# Minibinder variants against the regulatory protein RecX

A lone tryptophan sat among the many arginines of this site on RecX, a regulatory protein from Gammaproteobacteria. A 72-residue helical minibinder was varied against it, and each mutant was compared with the working design, meaning the best one up to that point. All structures and binding outcomes here came from computation, and none from experiment.

Target sequence: MKDKEETENKKSKEDNKDHATSDVPVLRRAAMDFLARREHSFHELQHKLHQKFSDTPSELLDEVLRCLQKEGLQSDERFTESWVRYRQGRGFGYHHIRSDLCARGLSNTIIDRYLFDDDEAWLNSAIDLVAKKLRSLNTETIEFGSKPHRKLMKFLESRGFGHREIRQTLEEVVK

Starting binder: MAATEEDREAGGPLLAAIAFIAYRLKYISEKLFREVLRASRPSEEELKEARKIIKENGVDPAEFDRFVAAAR

The two are predicted to dock like this:
């Protein structure tokens, strides 16, 4: 059904990322569709809207987003808190999550409010990941200096765990 | 790679509230809101925060509570 002209401006269709000039109600609806699916940082939502509405002036996109932010529908703080929980639950360590948040445009002040290097949860996450890995190897221990030991260290490092968490976790299973 | 279904796994604690506000402002359908609410399964603490943001946006939290109860 394509003859609906509720936007008044034009009958825009997205076939190949092409789109016509958009106005505030259209931009706002698109932003809210993103936000209803998950939290977004201001920078991430700005990027998505710019991609979707590439011919729309950045000033208009920013104005829409600032309104949503003022209304509490977009929040960098809520995004950061939810993203930390989500990534932590997916087995990522402090350093990976911090780098990810920085890339998404969050300030150190906001990040430091929700992401803590000394949280015991990092150790628990690393322990869970190691246990899963050892179960897949059908063992409870690994040999010091072995290939599985080196791979597990590298895996935990790539997940962004700190050296203390890695050492402490592996001391229990390396013989 | 465009992952639309996995976006729900990254939802925040106020997702149901934001979807409710979007529904009340006529940006999304009631059906979509109900699906988000059901998938979110907000905790009592999350519901408390949800009511705050709903009220701050000028929407009646009592209506949200009725949808939550019906989804139970």

At the start, the binder's first helix met target R37, Y86 and R90, and its second laid nonpolar side chains across target M32, L35, A36 and L73. The following loop reached target R28 and R29, while the fourth helix lay against target E71 to L73.

## The loop beside target R28 and R29

The first mutant combined P13T, A19Y, Y27R and N57K. Binder P13 had grazed target S82 and R85, and A19 had grazed target A36. Y27 had rested on target R28, R29 and M32, hydrogen-bonding to R28, while N57 had bonded to the backbone of target E71 and leaned on L73. The result was likely a far poorer binder than the start, and it could not be placed reliably. An arginine facing two target arginines may have been repelled, but no swap was isolated.

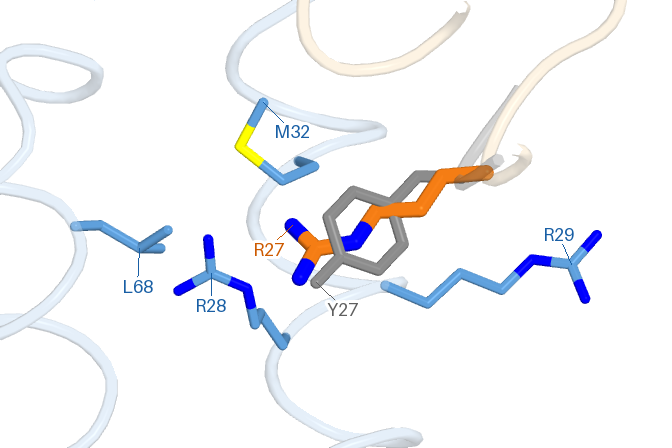
Y27R overlaid on the earlier pose near target R28, R29, M32 and L68, with the old side chain gray, the new one orange and target residues blue. Here and below, any dashes link polar atoms that lie close in one sampled model; the description keeps to bonds found in a majority of the models.

K26G removed a loop lysine that had made no lasting contact with the target. Predicted affinity increased greatly, and this became the working design. The backbone of G26 hydrogen-bonded to target R29, and binder L32 settled against target R37. Glycine may have let the loop bend more favorably, and shedding a positive charge near arginines probably helped too.

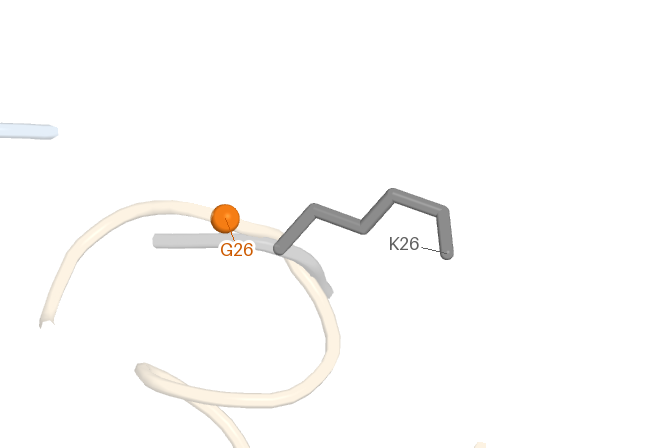
K26G, with no target residue near enough to be drawn.

## The first helix and the flanking contacts

D7L replaced a first-helix aspartate that had only brushed target R38 in the working design. Modelled binding dropped steeply, and no dependable pose emerged. So light a contact hardly explained the loss, although the negative charge may have attracted the surrounding arginines from a distance.

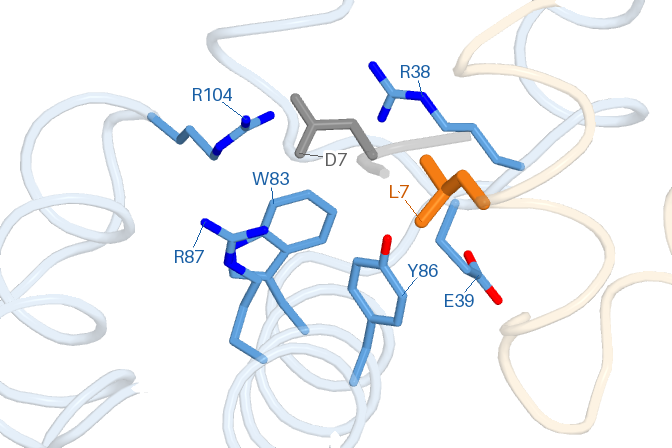
D7L overlaid on the earlier pose, with target R38, E39, W83 and Y86.

L14F, I28E and N57G came together. L14, in the second helix, had lain against target R78, loop residue I28 against target D33 and A36, and N57 against target E71 and L73. This mutant was likely a much weaker binder than the working design, and its placement was uncertain. A glutamate beside target D33 could have been repelled, and glycine could have loosened the fourth helix.

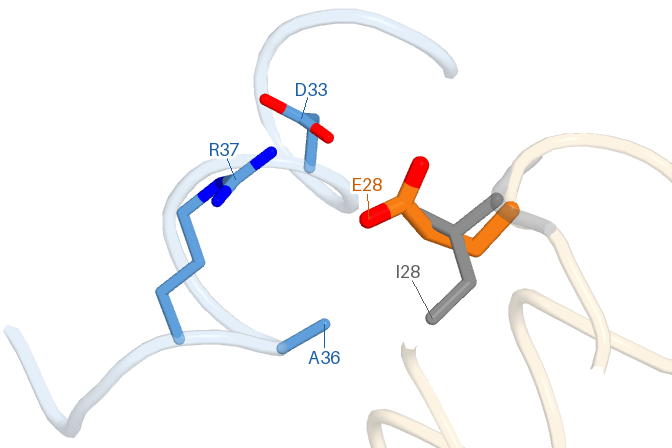
I28E overlaid on the earlier pose, with target D33, A36 and R37.

The next mutant carried E9V, G26Y and N57M. Binder E9 had rested on target Y86, while G26 and N57 had supplied the hydrogen bonds to target R29 and E71. Computed affinity decreased sharply, with no trustworthy arrangement of the two chains. Losing an acid, restricting the loop and giving up a side-chain hydrogen bond were all plausible causes.

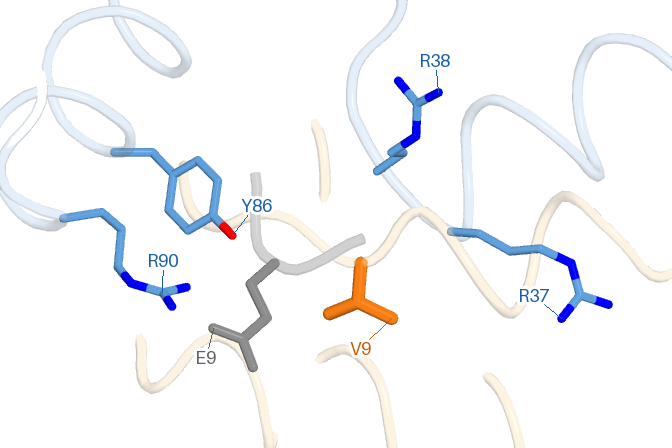
E9V overlaid on the earlier pose, with target R37, R38, Y86 and R90.

## Contacts with target R28, M32 and E71

L14W, Y27E and N57W changed the leucine on target R78, the tyrosine on target R28, R29 and M32, and the asparagine at target E71 and L73. Predicted binding rose, and all three swaps entered the working design. E27 kept the tyrosine's neighbors and formed a salt bridge with target R28. W57 retained the backbone hydrogen bond and covered target E71 and L73, while W14 stayed on target R78. The pose shifted, bringing binder I18 onto target L73 but breaking the G26 hydrogen bond and parting binder I53 from target G72. Charge pairing and broader packing probably outweighed those losses, though the credit could not be divided.

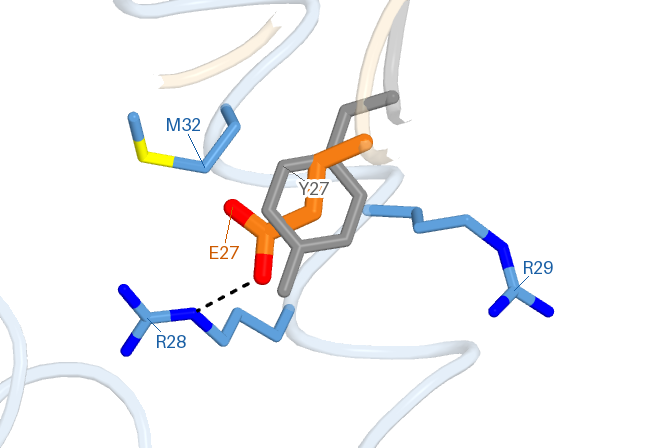
Y27E, with target R28, R29 and M32.

D7E was then combined with two reversions, W14L and E27Y. D7 had no regular partner by this point, W14 had lain on target R78, and E27 had paired with target R28. The mutant was likely a far poorer binder, and its pose was unresolved. Loss of the salt bridge offered the simplest explanation.

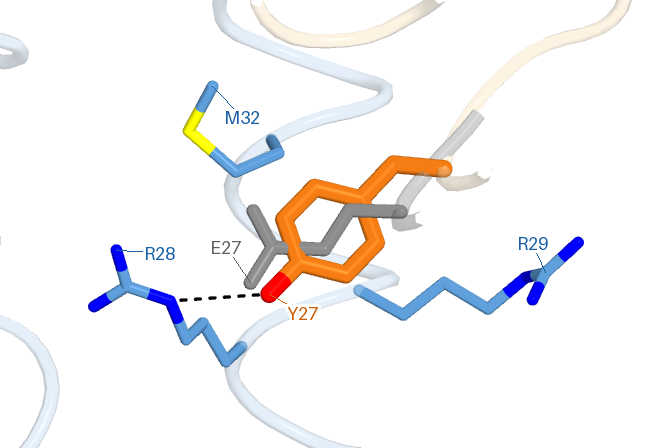
E27Y, with target R28, R29 and M32.

A2G, R8L and A22K altered an alanine with no stable contact, a first-helix arginine bonded to the backbone of target R37, and a second-helix alanine set against target M32. Expected affinity decreased greatly, and no reliable complex was obtained. A long, charged lysine probably fitted badly where a methyl group had met methionine, though the lost hydrogen bond may also have mattered.

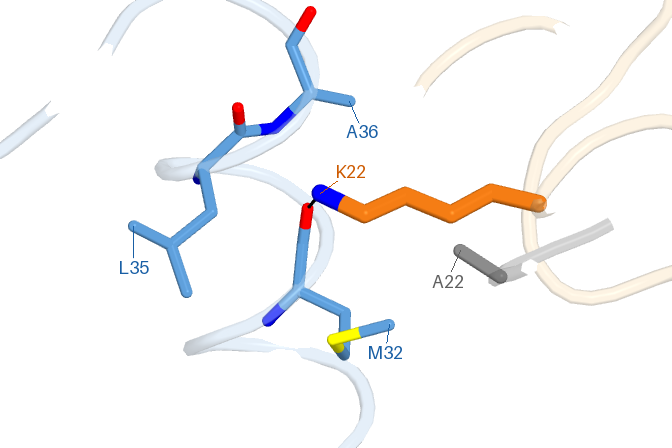
A22K, with target M32, L35 and A36.

## Around target A36, R37 and R38

Another mutant joined M1Q, E5Y, E6Q and L32W. Binder M1 had skimmed target R104, E6 had skimmed target Y86 and R90, and E5 had lacked a steady partner. L32, in the third helix, had rested on target R37. Modelled binding dropped a long way, leaving the binder's position in doubt. Removing two acids may have weakened attraction to this basic surface, and tryptophan may have crowded target R37.

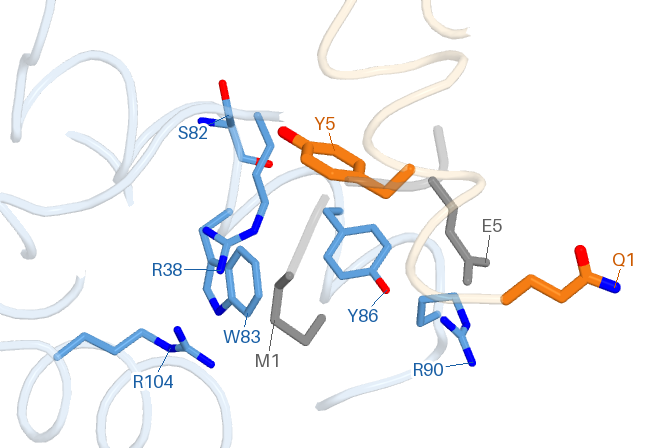
E5Y and M1Q, with target R38, W83, Y86, R90 and R104.

A19Y alone enlarged the second-helix alanine that had sat on target A36. It was likely a poorer binder than the working design. The binder adopted a different pose, in which Y19 hydrogen-bonded to the backbone of target L35 and met target E39 and L73. The ring apparently lacked room in the original arrangement, and its new contacts did not compensate.

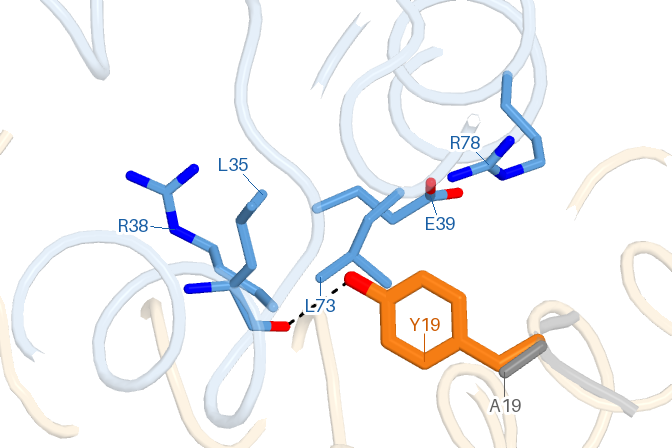
A19Y with the old binder overlaid on the new pose, near target L35, E39 and L73.

T4I, D7E, R8M and A19S followed. T4 and D7 had made no persistent contact, R8 had bonded to the backbone of target R37, and A19 had touched target A36. Predicted affinity decreased steeply. In a shifted pose, S19 still met target A36 and E7 grazed target R38 and Y86, but I4 and M8 found no partner, and binder I28 left target D33. The missing R8 bond or a polar serine in a snug spot might have been responsible.

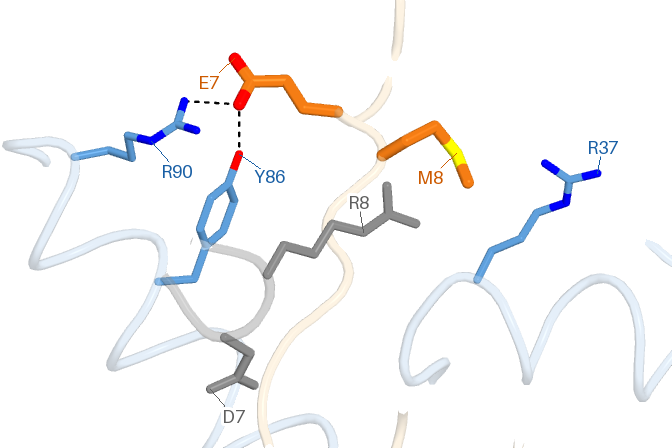
D7E and R8M with the old binder overlaid on the new pose, near target R37, Y86 and R90.

A3L, D7E, W14L and I53F were tried as a set. A3 had brushed target R38 and W14 had rested on target R78, while D7 and I53 had held no firm contact. Computed binding rose, and this mutant became the working design. With a shift in pose, L3 and E7 both lay against target R37, and E7 formed a salt bridge to it. Binder E6 paired with target R38, and both E6 and A10 reached target W83. L14 remained on target R78, F53 lightly touched target G72, L73 and R78, and binder I18 left target L35.

The gain probably reflected better seating of the first helix among the arginines. D7E had also appeared in two much weaker mutants, so it was no guarantee alone. Its presence here with W14L did suggest that E27Y had been the costly swap when those three were combined.

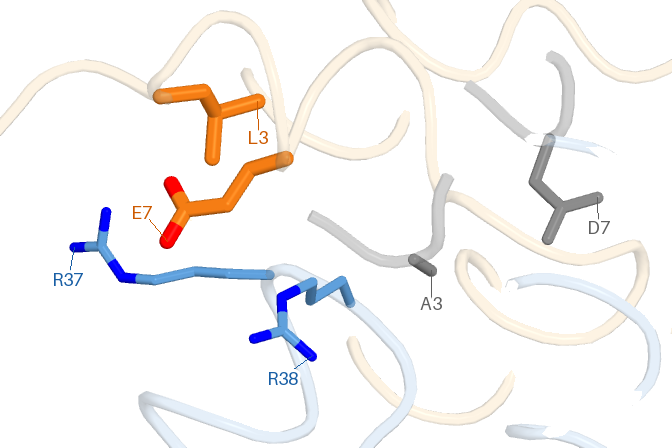
D7E and A3L with the old binder overlaid on the new pose, near target R37 and R38.

I28S shortened the loop isoleucine that had covered target D33 and A36. The mutant was likely on par with the working design and was not carried forward. S28 only skimmed those residues, and binder I18 moved from target L73 to L35. A large nonpolar side chain therefore seemed dispensable at position 28.

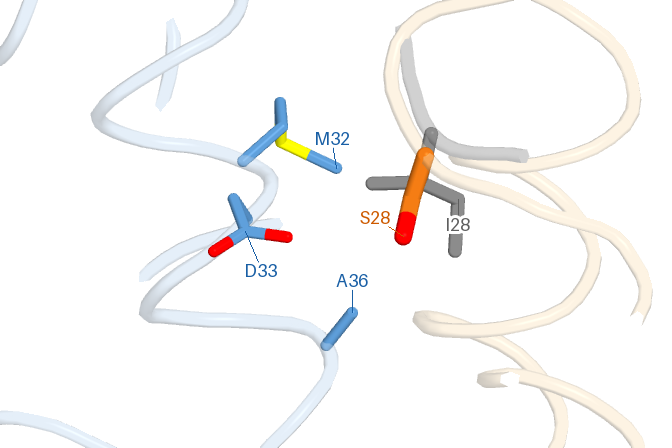
I28S, with target M32, D33 and A36.

## The amino-terminal segment and the nonpolar face

E7Y, E9M, L14W and G26Y came next. Binder E7 and E9 had formed salt bridges with target R37 and R90, L14 had lain on target R78, and G26 had grazed target R29. Modelled affinity decreased greatly. The pose moved, none of the new residues held a contact, and binder L3 and E6 lost their grip on target R37, R38 and W83. Since W14 had been tolerated earlier, the lost acids or the replaced glycine were likelier causes.

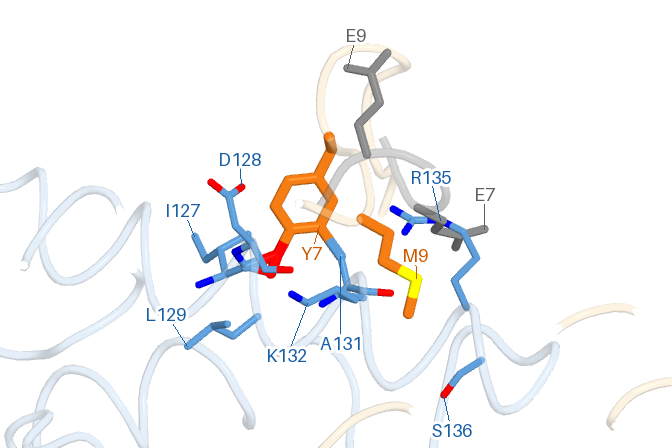
E7Y and E9M with the old binder overlaid on the new pose, near target D128, K132 and R135.

I18M, G26Y and F53T changed the isoleucine on target L73, the glycine near target R29, and the phenylalanine at the edge of target G72, L73 and R78. Predicted binding dropped sharply, without a credible pose. Packing around target L73 may have suffered. Every mutant containing G26Y fared badly, although that swap was never tested alone.

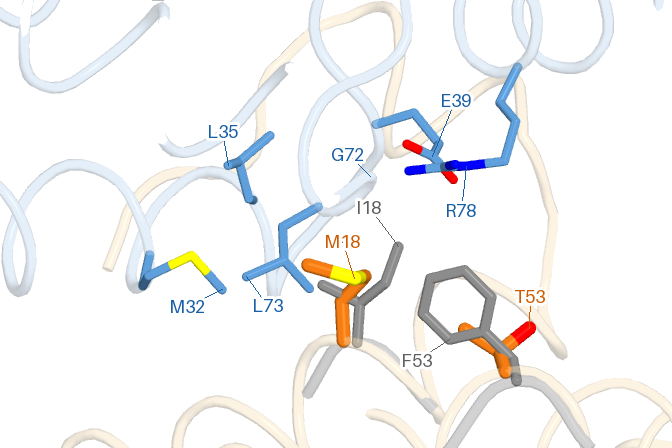
I18M and F53T overlaid on the earlier pose, with target L35, G72, L73 and R78.

A2D put an acid near the binder's amino terminus, where alanine had brushed target R37. It likely bound about as well as the working design, which kept its alanine. D2 made the same glancing contact with no salt bridge, perhaps because the chain end was too mobile to hold one.

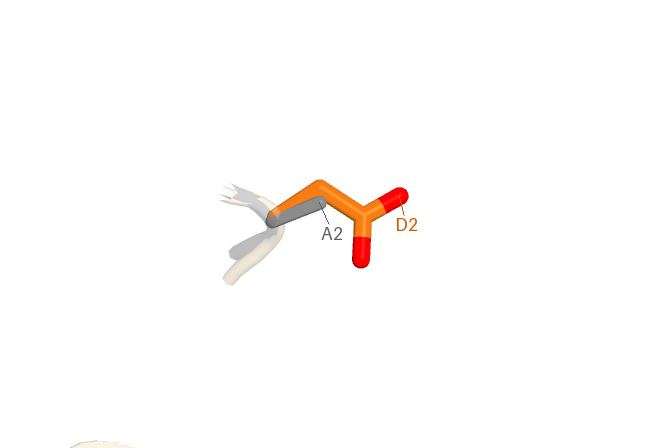
A2D, with no target residue within drawing range.

E5D, A19K and F53W affected a glutamate paired with target R90, the alanine on target A36, and the phenylalanine bordering target L73. Computed affinity decreased by a wide margin, and the binder could not be positioned with confidence. Lysine, like tyrosine, was probably too large for position 19, and the shorter aspartate may have fallen short of target R90.

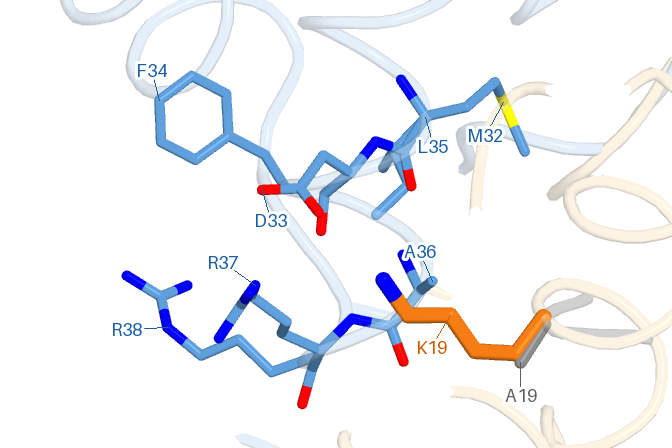
A19K overlaid on the earlier pose, with target M32, L35, A36 and R37.

M1A, E6K and E7L were combined. M1 had grazed target R37, E6 had paired with target R38 while resting on W83 and Y86, and E7 had paired with target R37. Expected binding dropped heavily, and no convincing pose remained. Removing two salt bridges and adding a positive charge among arginines was the probable reason.

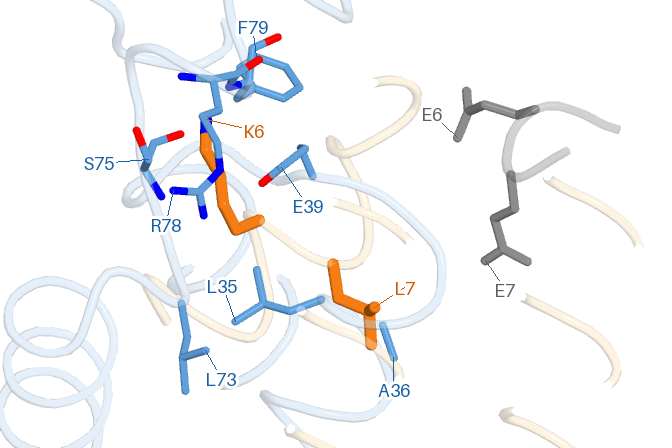
E6K and E7L overlaid on the earlier pose, with target L35, A36, E39, L73 and R78.

## The whole interface

The best design overall carried A3L, D7E, K26G, Y27E, I53F and N57W. It was predicted to bind far better than the start, with a confidently modelled interface.

Final binder: MALTEEEREAGGPLLAAIAFIAYRLGEISEKLFREVLRASRPSEEELKEARKFIKEWGVDPAEFDRFVAAAR

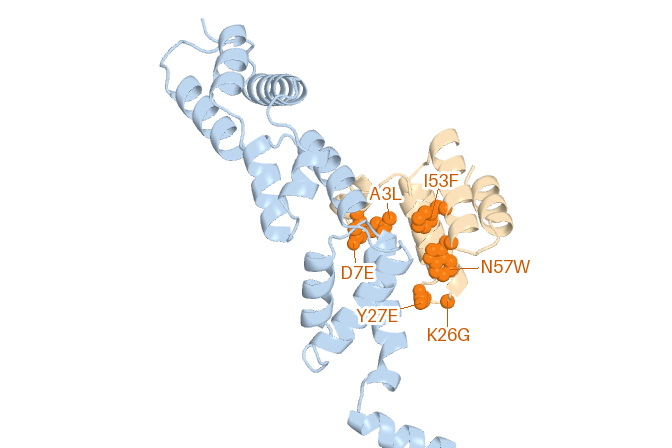
The final complex, with the target pale blue, the binder pale orange and side chains that differ from the start as orange spheres.

The predictions favored acids facing the target's arginines: binder E5 and E9 at target R90, E6 at target R38, E7 at target R37, and E27 at target R28. Between them lay a nonpolar face of binder L14, L15, I18 and I21, with small alanines at 19 and 22 against target A36 and M32. Binder A10 met target W83 and Y86, and leucines at 3 and 32 lay against target R37. Glycine was favored at binder position 26, and tryptophan at 57 offered both packing and a hydrogen bond to target E71.

Binder positions 2 and 28 tolerated aspartate and serine, respectively. Single swaps argued against leucine at 7 and tyrosine at 19. With less certainty, because the swaps came in groups, the predictions also disfavored stripping acids from the first helix, placing tyrosine at 26, and introducing positive charge at 6, 19, 22 or 27.